The target is an HTH luxR-type domain-containing protein from Bacteroidota.

Target sequence: MQVSKKQFSAYFETYYRQLCLHALHFMGNSEDAEDVVQEIFVHLWDKRERLETVGSVKSYLYKAVRNNCLTRIRDAKPTTSIDRITPEELLSEEEQEERVEMEARIWKMIDELPERRRQIFLMAKRDGMNYKEIAEKTGLTVKTIENHIFRAMQSLRSKDFKAYLFFFA

Starting binder: MSDEDLSDEEIEELDIAELIRYLRRRIERRYEEALAEATSEAAKRAVAREYAGMRIDYEELEELSEQ

Structure prediction before any mutation:
Amino acid sequence: MQVSKKQFSAYFETYYRQLCLHALHFMGNSEDAEDVVQEIFVHLWDKRERLETVGSVKSYLYKAVRNNCLTRIRDAKPTTSIDRITPEELLSEEEQEERVEMEARIWKMIDELPERRRQIFLMAKRDGMNYKEIAEKTGLTVKTIENHIFRAMQSLRSKDFKAYLFFFA
Amino acid sequence: MSDEDLSDEEIEELDIAELIRYLRRRIERRYEEALAEATSEAAKRAVAREYAGMRIDYEELEELSEQ
């Protein structure tokens, strides 16, 4: 009931850049990432009376960004079925926060990959491209792409097996 | 913190799209000012964390990817 523009502004200033970084991992460019986050905050204002009933505004916002990004990817490119989003509204607030933290850890590890390997990994795992499509787009051989994916998965698995299982198993 | 900061009353008069645009500009201005005042790479990294949490600067990300 009493979410004011002042309180809204505090949420915005606290989370805006973190959410943009979160969205950037899905969207692949800063302009689209910022558009997603801006849209989420517009919806947050529209639904502001619901904030009284959520346990964690942070978890709510991260979930909203992820779901919006995945929906945009699905609608733009119907190649793979990644639209089976876990129904997070059925999770406890503690489980939702654990998922948010785990996603942040995995994205940090993805950011630490060499740039070419990171791009190829995201084409395969986020964008749903098969190796032939990636080869055509990058000018690399399928063998080289397989090696990049293998090494990326190996690195993620060895650094944080629990986050790896959560995100890719 | 700046002459460009709106008062609480001026903020209340903005619609939500205008408020979001204002807040984005204010965040960027404060970040740029803090970064300009940082004198070392460690201080610059600390500023980036303060304003973005676990944020990686786009320029920093491109530099890392060139390795």

All structures and binding outcomes here are predictions from modelling, not measurements.

## Mutant 1

Arg26Met + Arg30Leu + Ile56Ala + Ser65Glu made the modelled interaction much weaker than that of the starting binder, the first baseline. Arg26 and Arg30, on binder helix 2, had formed salt bridges with target Glu13, while Ile56 and Ser65 had no stable contacts. No reliable binding mode emerged, plausibly because neutral side chains could not pair with that glutamate.

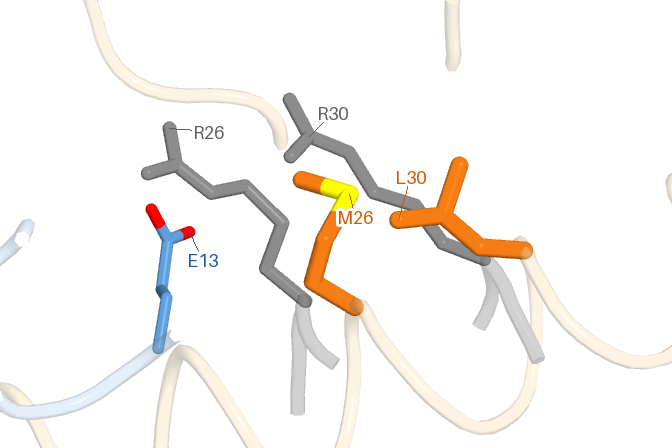
Arg26Met and Arg30Leu overlaid on the baseline near target Glu13, with old side chains gray, new ones orange and target residues blue. Only one of the repeated predictions is pictured each time, with dashes for its possible hydrogen bonds; the text goes by what most predictions agree on, which may be fewer bonds.

## Mutant 2

Predicted affinity rose sharply with Ile16Leu + Ile27Leu + Glu59Pro + Glu66Arg, which became the baseline. On helix 2, Leu16 kept contact with target Phe8 and Trp45 and added Val42. Leu27 retained target Phe12 and Tyr16 but left Glu13 and Arg17. Pro59 made no lasting contact, whereas Arg66 gained a backbone hydrogen bond to target Gln119.

The binder shifted, bringing its Met54 against target Tyr16 and its Arg55 to target Glu34. Leucine's shape may suit this aromatic surface, although no mutation was tested alone.

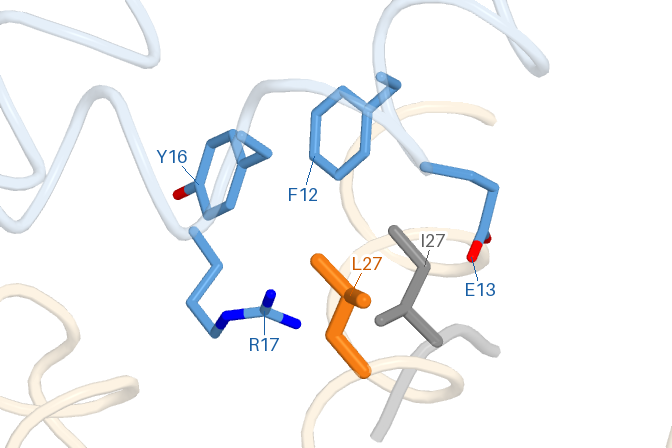
Ile27Leu beside target Phe12, Glu13, Tyr16 and Arg17.

## Mutant 3

Leu27His + Tyr51Glu weakened the modelled interaction greatly. The binder docked differently, with His27 meeting target Arg17 and Phe166 instead of Phe12 and Tyr16. On helix 3, Glu51 lost the tyrosine's packing against target Arg17. Both positions probably benefited from a broad nonpolar surface.

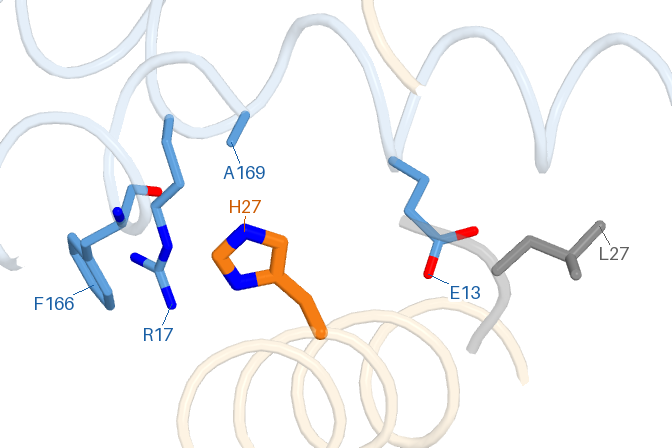
Leu27His in the new pose, near target Glu13, Arg17, Phe166 and Ala169.

## Mutant 4

With Leu16Tyr + Leu23Val, predicted affinity fell steeply and no dependable pose remained. Leu16 had rested against target Phe8, Val42 and Trp45, and Leu23 against target Phe8, Ser9 and Phe12. Tyrosine may have crowded the first site, or valine fallen short of the second.

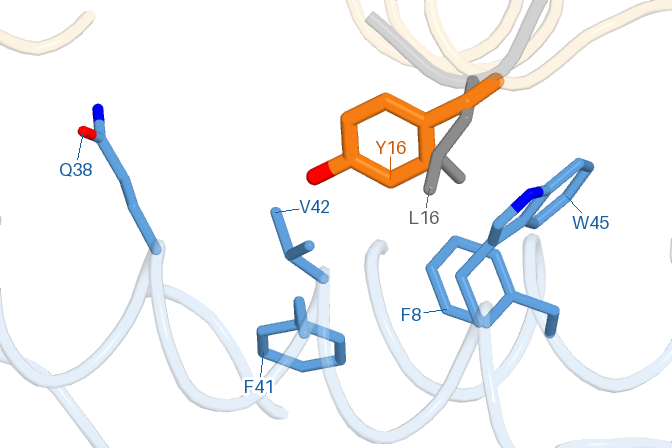
Leu16Tyr among target Phe8, Gln38, Phe41, Val42 and Trp45.

## Mutant 5

Arg49Glu + Arg55Ile gave a far weaker modelled interaction. Arg49, on helix 3, had only grazed the target, but Arg55, in the following loop, had made a salt bridge to target Glu31 and a backbone hydrogen bond to Glu34. Neither replacement held a contact, and the binder moved. Losing positive charge near these acids was a likely cause.

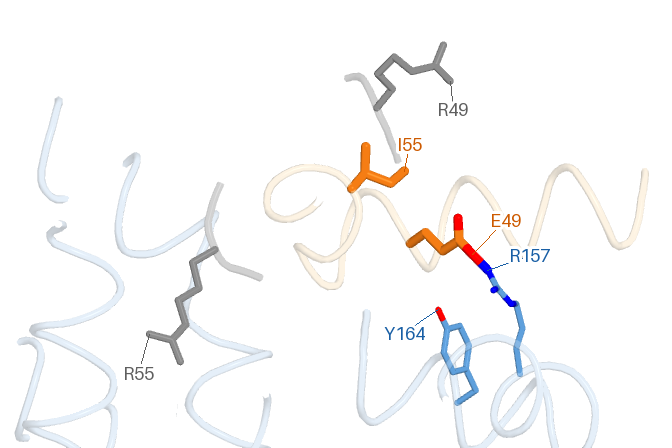
Arg49Glu and Arg55Ile in the shifted pose, with target Arg157 and Tyr164.

## Mutant 6

Predicted affinity fell with Leu16Ile + Leu27Met, though less drastically. In a different pose, the restored Ile16 lost target Val42, and Met27 kept target Phe12 but exchanged Tyr16 for Glu13. Both side chains remained hydrophobic, suggesting that shape mattered too.

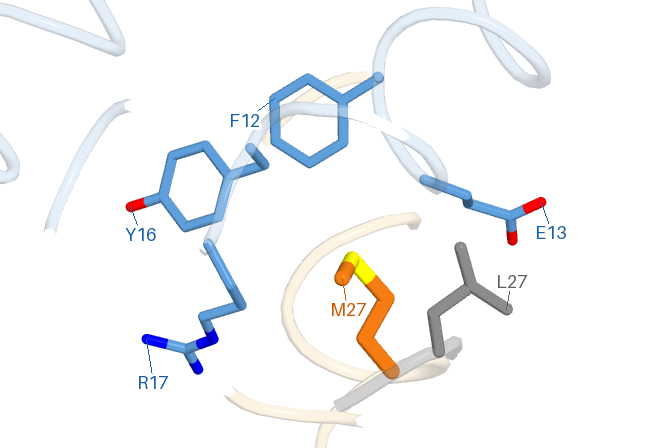
Leu27Met in the new pose, beside target Phe12, Glu13, Tyr16 and Arg17.

## Mutant 7

Ala42Glu + Glu50Asp, both on helix 3, strengthened the modelled interaction and were carried into the baseline. Position 42 stayed off the interface. Glu50 had merely brushed target Arg17, whereas Asp50 formed a backbone hydrogen bond with it, and binder Ile20 lost contact with target Gln38. The shorter acid may have seated better, but its effect was not isolated.

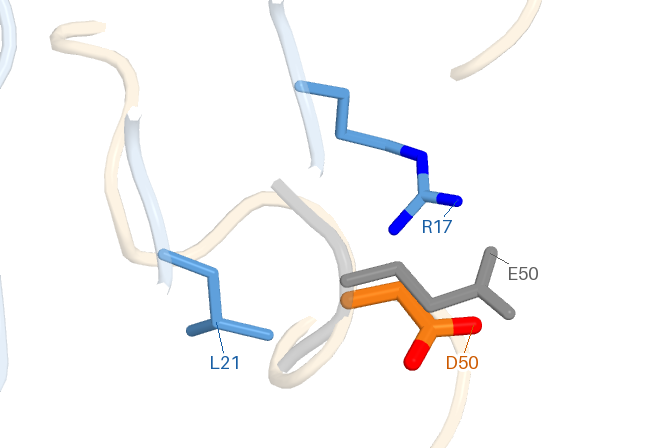
Glu50Asp near target Arg17 and Leu21.

## Mutant 8

Glu41Leu + Ser65Leu left predicted affinity essentially unchanged, and the baseline stood. These positions, on helices 3 and 4, had no persistent target contact before or after, so the added hydrophobic surface apparently found no partner.

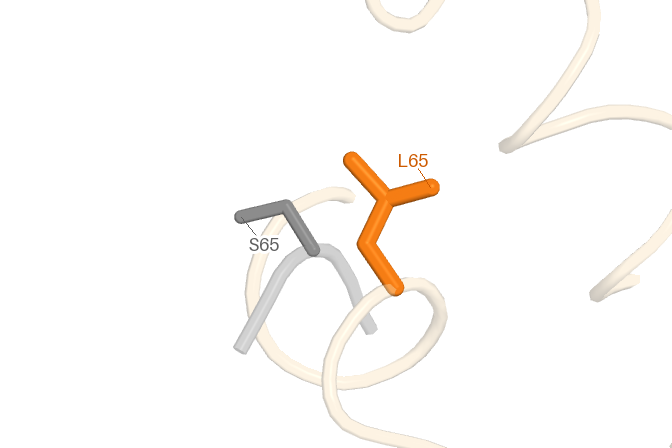
Ser65Leu, with no target residue close enough to show.

## Mutant 9

The modelled interaction became much weaker with Glu37Ala + Arg55Val. Position 37, on helix 2, was outside the interface in both designs. Val55 lost the arginine's links to target Glu31 and Glu34, and as the binder shifted, its Arg49 lost a salt bridge to target Glu115. This pointed to position 55 as the likelier cause.

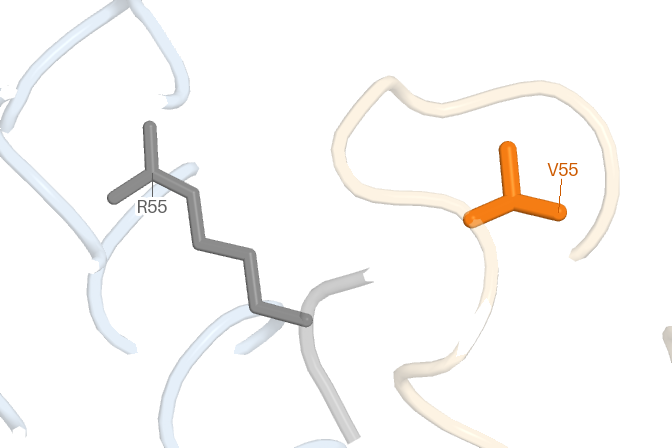
Arg55Val in the shifted pose, with no target residue nearby.

## Mutant 10

Leu16Ile + Arg55Gln lowered predicted affinity sharply, leaving no credible pose. Isoleucine had missed target Val42 in earlier models, and glutamine, although polar, lacked the charge for a salt bridge with target Glu31. Either could have contributed.

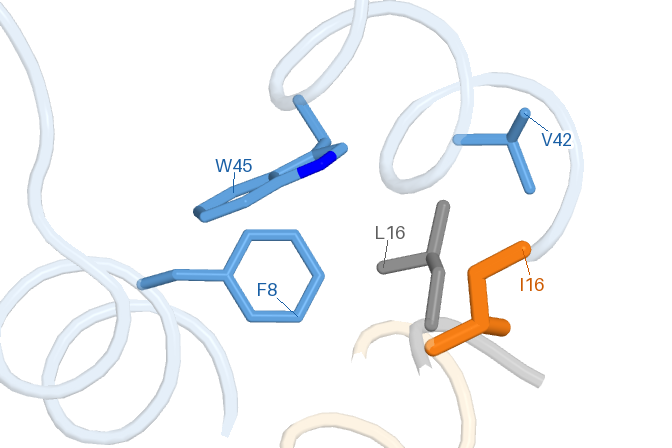
Leu16Ile overlaid on the baseline, with target Phe8, Val42 and Trp45.

## Mutant 11

A large fall in predicted affinity followed Asp8Asn + Arg30Asn + Met54Lys + Arg55Ala. Asp8, on helix 1, had paired with target Lys6, Arg30 with target Glu13, and Arg55 with target Glu31. Met54, in the loop, had lain against target Tyr16, Arg17, Cys20 and Glu34. The binder docked another way, and none of the replacements kept a stable contact, consistent with losing both charge pairing and nonpolar packing.

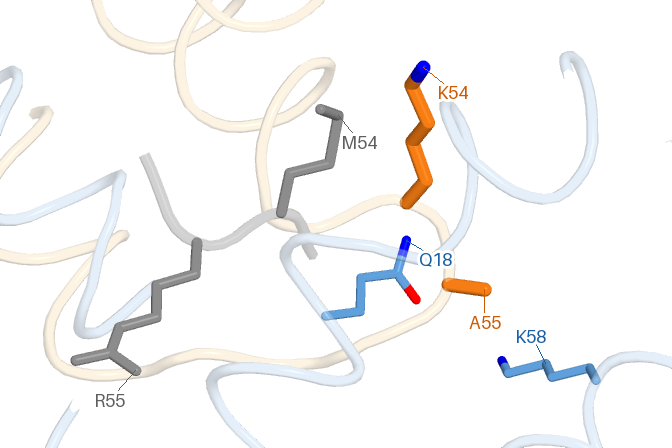
Met54Lys and Arg55Ala in the new pose, with target Gln18 and Lys58.

## Mutant 12

Ile20Val + Asp50Glu + Ala52Gly + Arg55Tyr left the modelled interaction far weaker. Val20 kept target Phe8 and Phe12 and added Gln38, Glu50 lost the hydrogen bond to target Arg17, and Gly52 remained marginal. Tyr55 gave up target Glu31 and lay against Arg17, Cys20, Leu21, Ser30 and Glu34. In the shifted pose, binder Met54 left target Tyr16 and Arg17, so the new ring may have displaced useful packing.

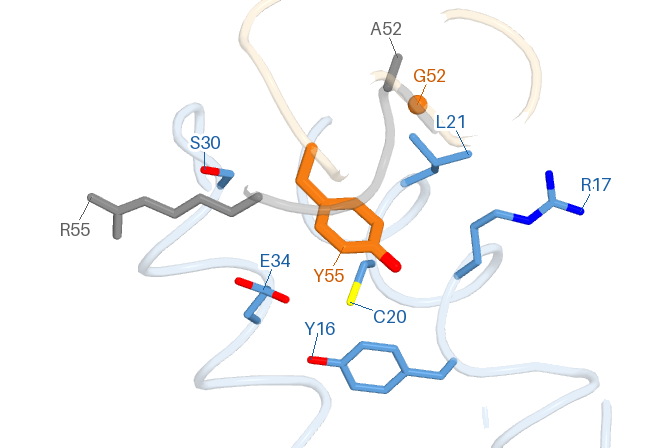
Arg55Tyr and Ala52Gly in the shifted pose, with target Tyr16, Arg17, Cys20, Leu21, Ser30 and Glu34.

## Mutant 13

Predicted affinity dropped steeply with Leu23Lys + Arg49His + Asp50Trp + Met54Lys, and the binder could not be placed reliably. Lysines replaced nonpolar residues that had covered target Phe8, Phe12 and Tyr16, where burying charge would probably be costly. His49 removed the arginine paired with target Glu115, and Trp50 added bulk beside target Arg17.

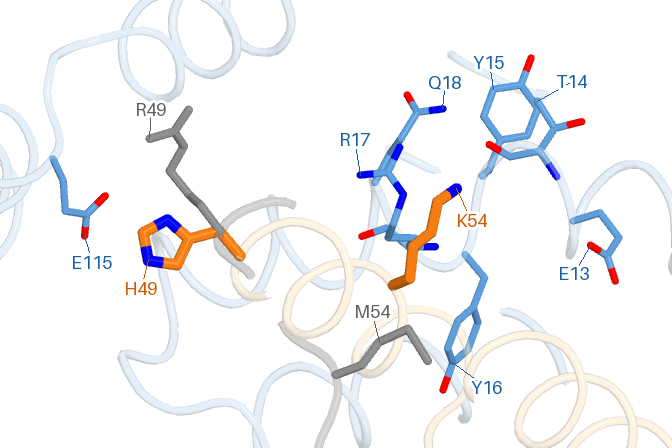
Met54Lys and Arg49His overlaid on the baseline, near target Glu13, Tyr16, Arg17 and Glu115.

## Mutant 14

Glu12Arg + Asp50Asn greatly weakened the modelled interaction and yielded no trustworthy pose. Glu12, on helix 1, had contacted target Lys5, and Asp50 target Arg17. Although their hydrogen bonds involved backbone atoms, negative charge may have helped beside these basic residues, and Arg12 could have repelled the lysine.

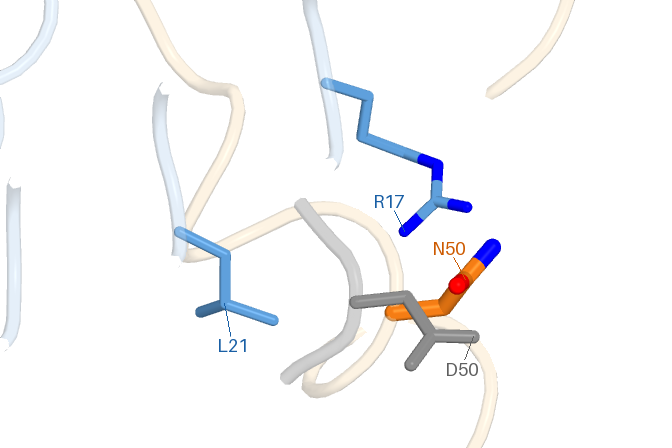
Asp50Asn overlaid on the baseline, near target Arg17 and Leu21.

## Mutant 15

With Leu16Asn + Arg24Asn + Gly53Ser + Arg55Met, predicted affinity fell far below the baseline, and docking was unresolved. Asn16 brought a polar group to the hydrophobic patch around target Trp45. Replacing Arg24 and Arg55 removed the salt bridge partners of target Glu34 and Glu31, while Ser53 enlarged a loop residue that had skimmed the target. These effects could not be separated.

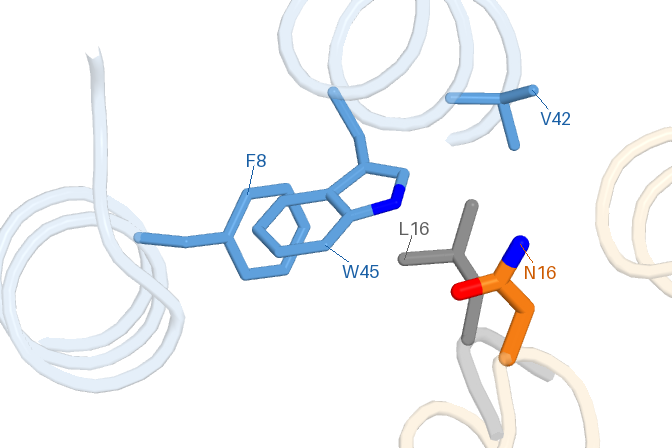
Leu16Asn overlaid on the baseline, with target Phe8, Val42 and Trp45.

## Mutant 16

Leu19Met + Leu23Glu + Leu27Val + Arg49His produced a much weaker modelled interaction, without a convincing pose. Leu19 had touched target Lys5 and Phe8, Leu27 target Phe12 and Tyr16, and Arg49 target Glu115. Glu23 was a plausible culprit, placing negative charge where leucine had met target Phe8, Phe12 and the acidic Glu13.

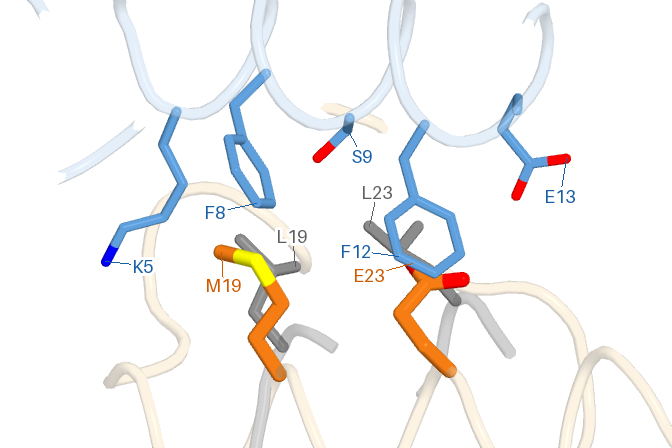
Leu23Glu and Leu19Met overlaid on the baseline, with target Lys5, Phe8, Ser9, Phe12 and Glu13.

## Mutant 17

Arg30Asn + Arg55His caused a large drop in predicted affinity. The salt bridges from these positions to target Glu13 and Glu31 disappeared, and the shift also pulled binder Asp50 and Met54 off target Arg17. The shorter, largely neutral replacements probably lacked the necessary reach and charge.

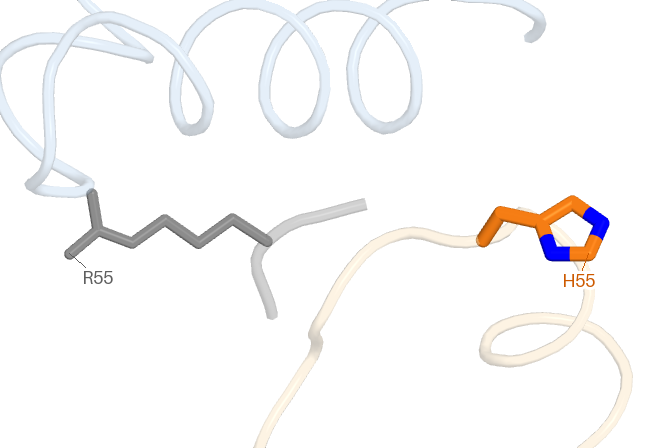
Arg55His in the shifted pose, with no target residue nearby.

## What the predictions favor

The best design was mutant 7, which carried Ile16Leu + Ile27Leu + Ala42Glu + Glu50Asp + Glu59Pro + Glu66Arg and had a far higher predicted affinity than the starting binder.

Final binder: MSDEDLSDEEIEELDLAELIRYLRRRLERRYEEALAEATSEEAKRAVARDYAGMRIDYPELEELSRQ

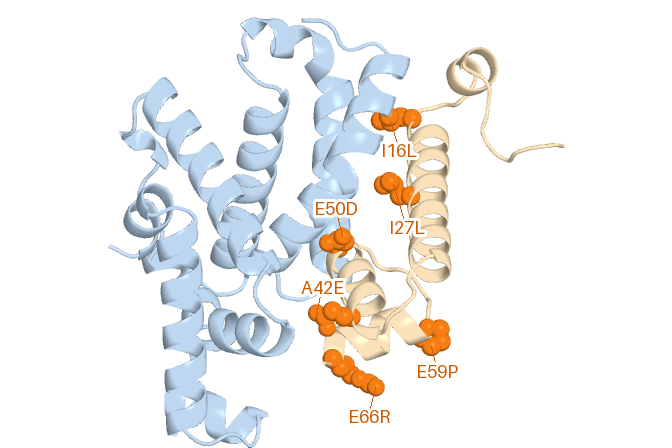
The final complex, with the target pale blue, the binder pale orange and side chains that differ from the start as orange spheres.

The predictions favored an aliphatic face on binder helix 2, with Leu16, Leu19, Ile20, Leu23 and Leu27 covering target Phe8, Phe12, Tyr16, Val42 and Trp45. The binder's Met54 and Tyr51 extended this packing toward target Tyr16 and Arg17.

Around that core, they favored complementary charges: binder Arg26 and Arg30 for target Glu13, Arg24 for Glu34, Arg55 for Glu31, and Arg49 for Glu115. Binder Asp8, Glu12 and Asp50 suited target Lys6, Lys5 and Arg17, respectively.

The models argued against putting polar or charged groups in the core, reshaping its leucines, or removing the surrounding charges. Every mutant lacking Arg55 had a much weaker predicted interaction. Because mutations always came in groups, each preference for an individual residue remains an inference.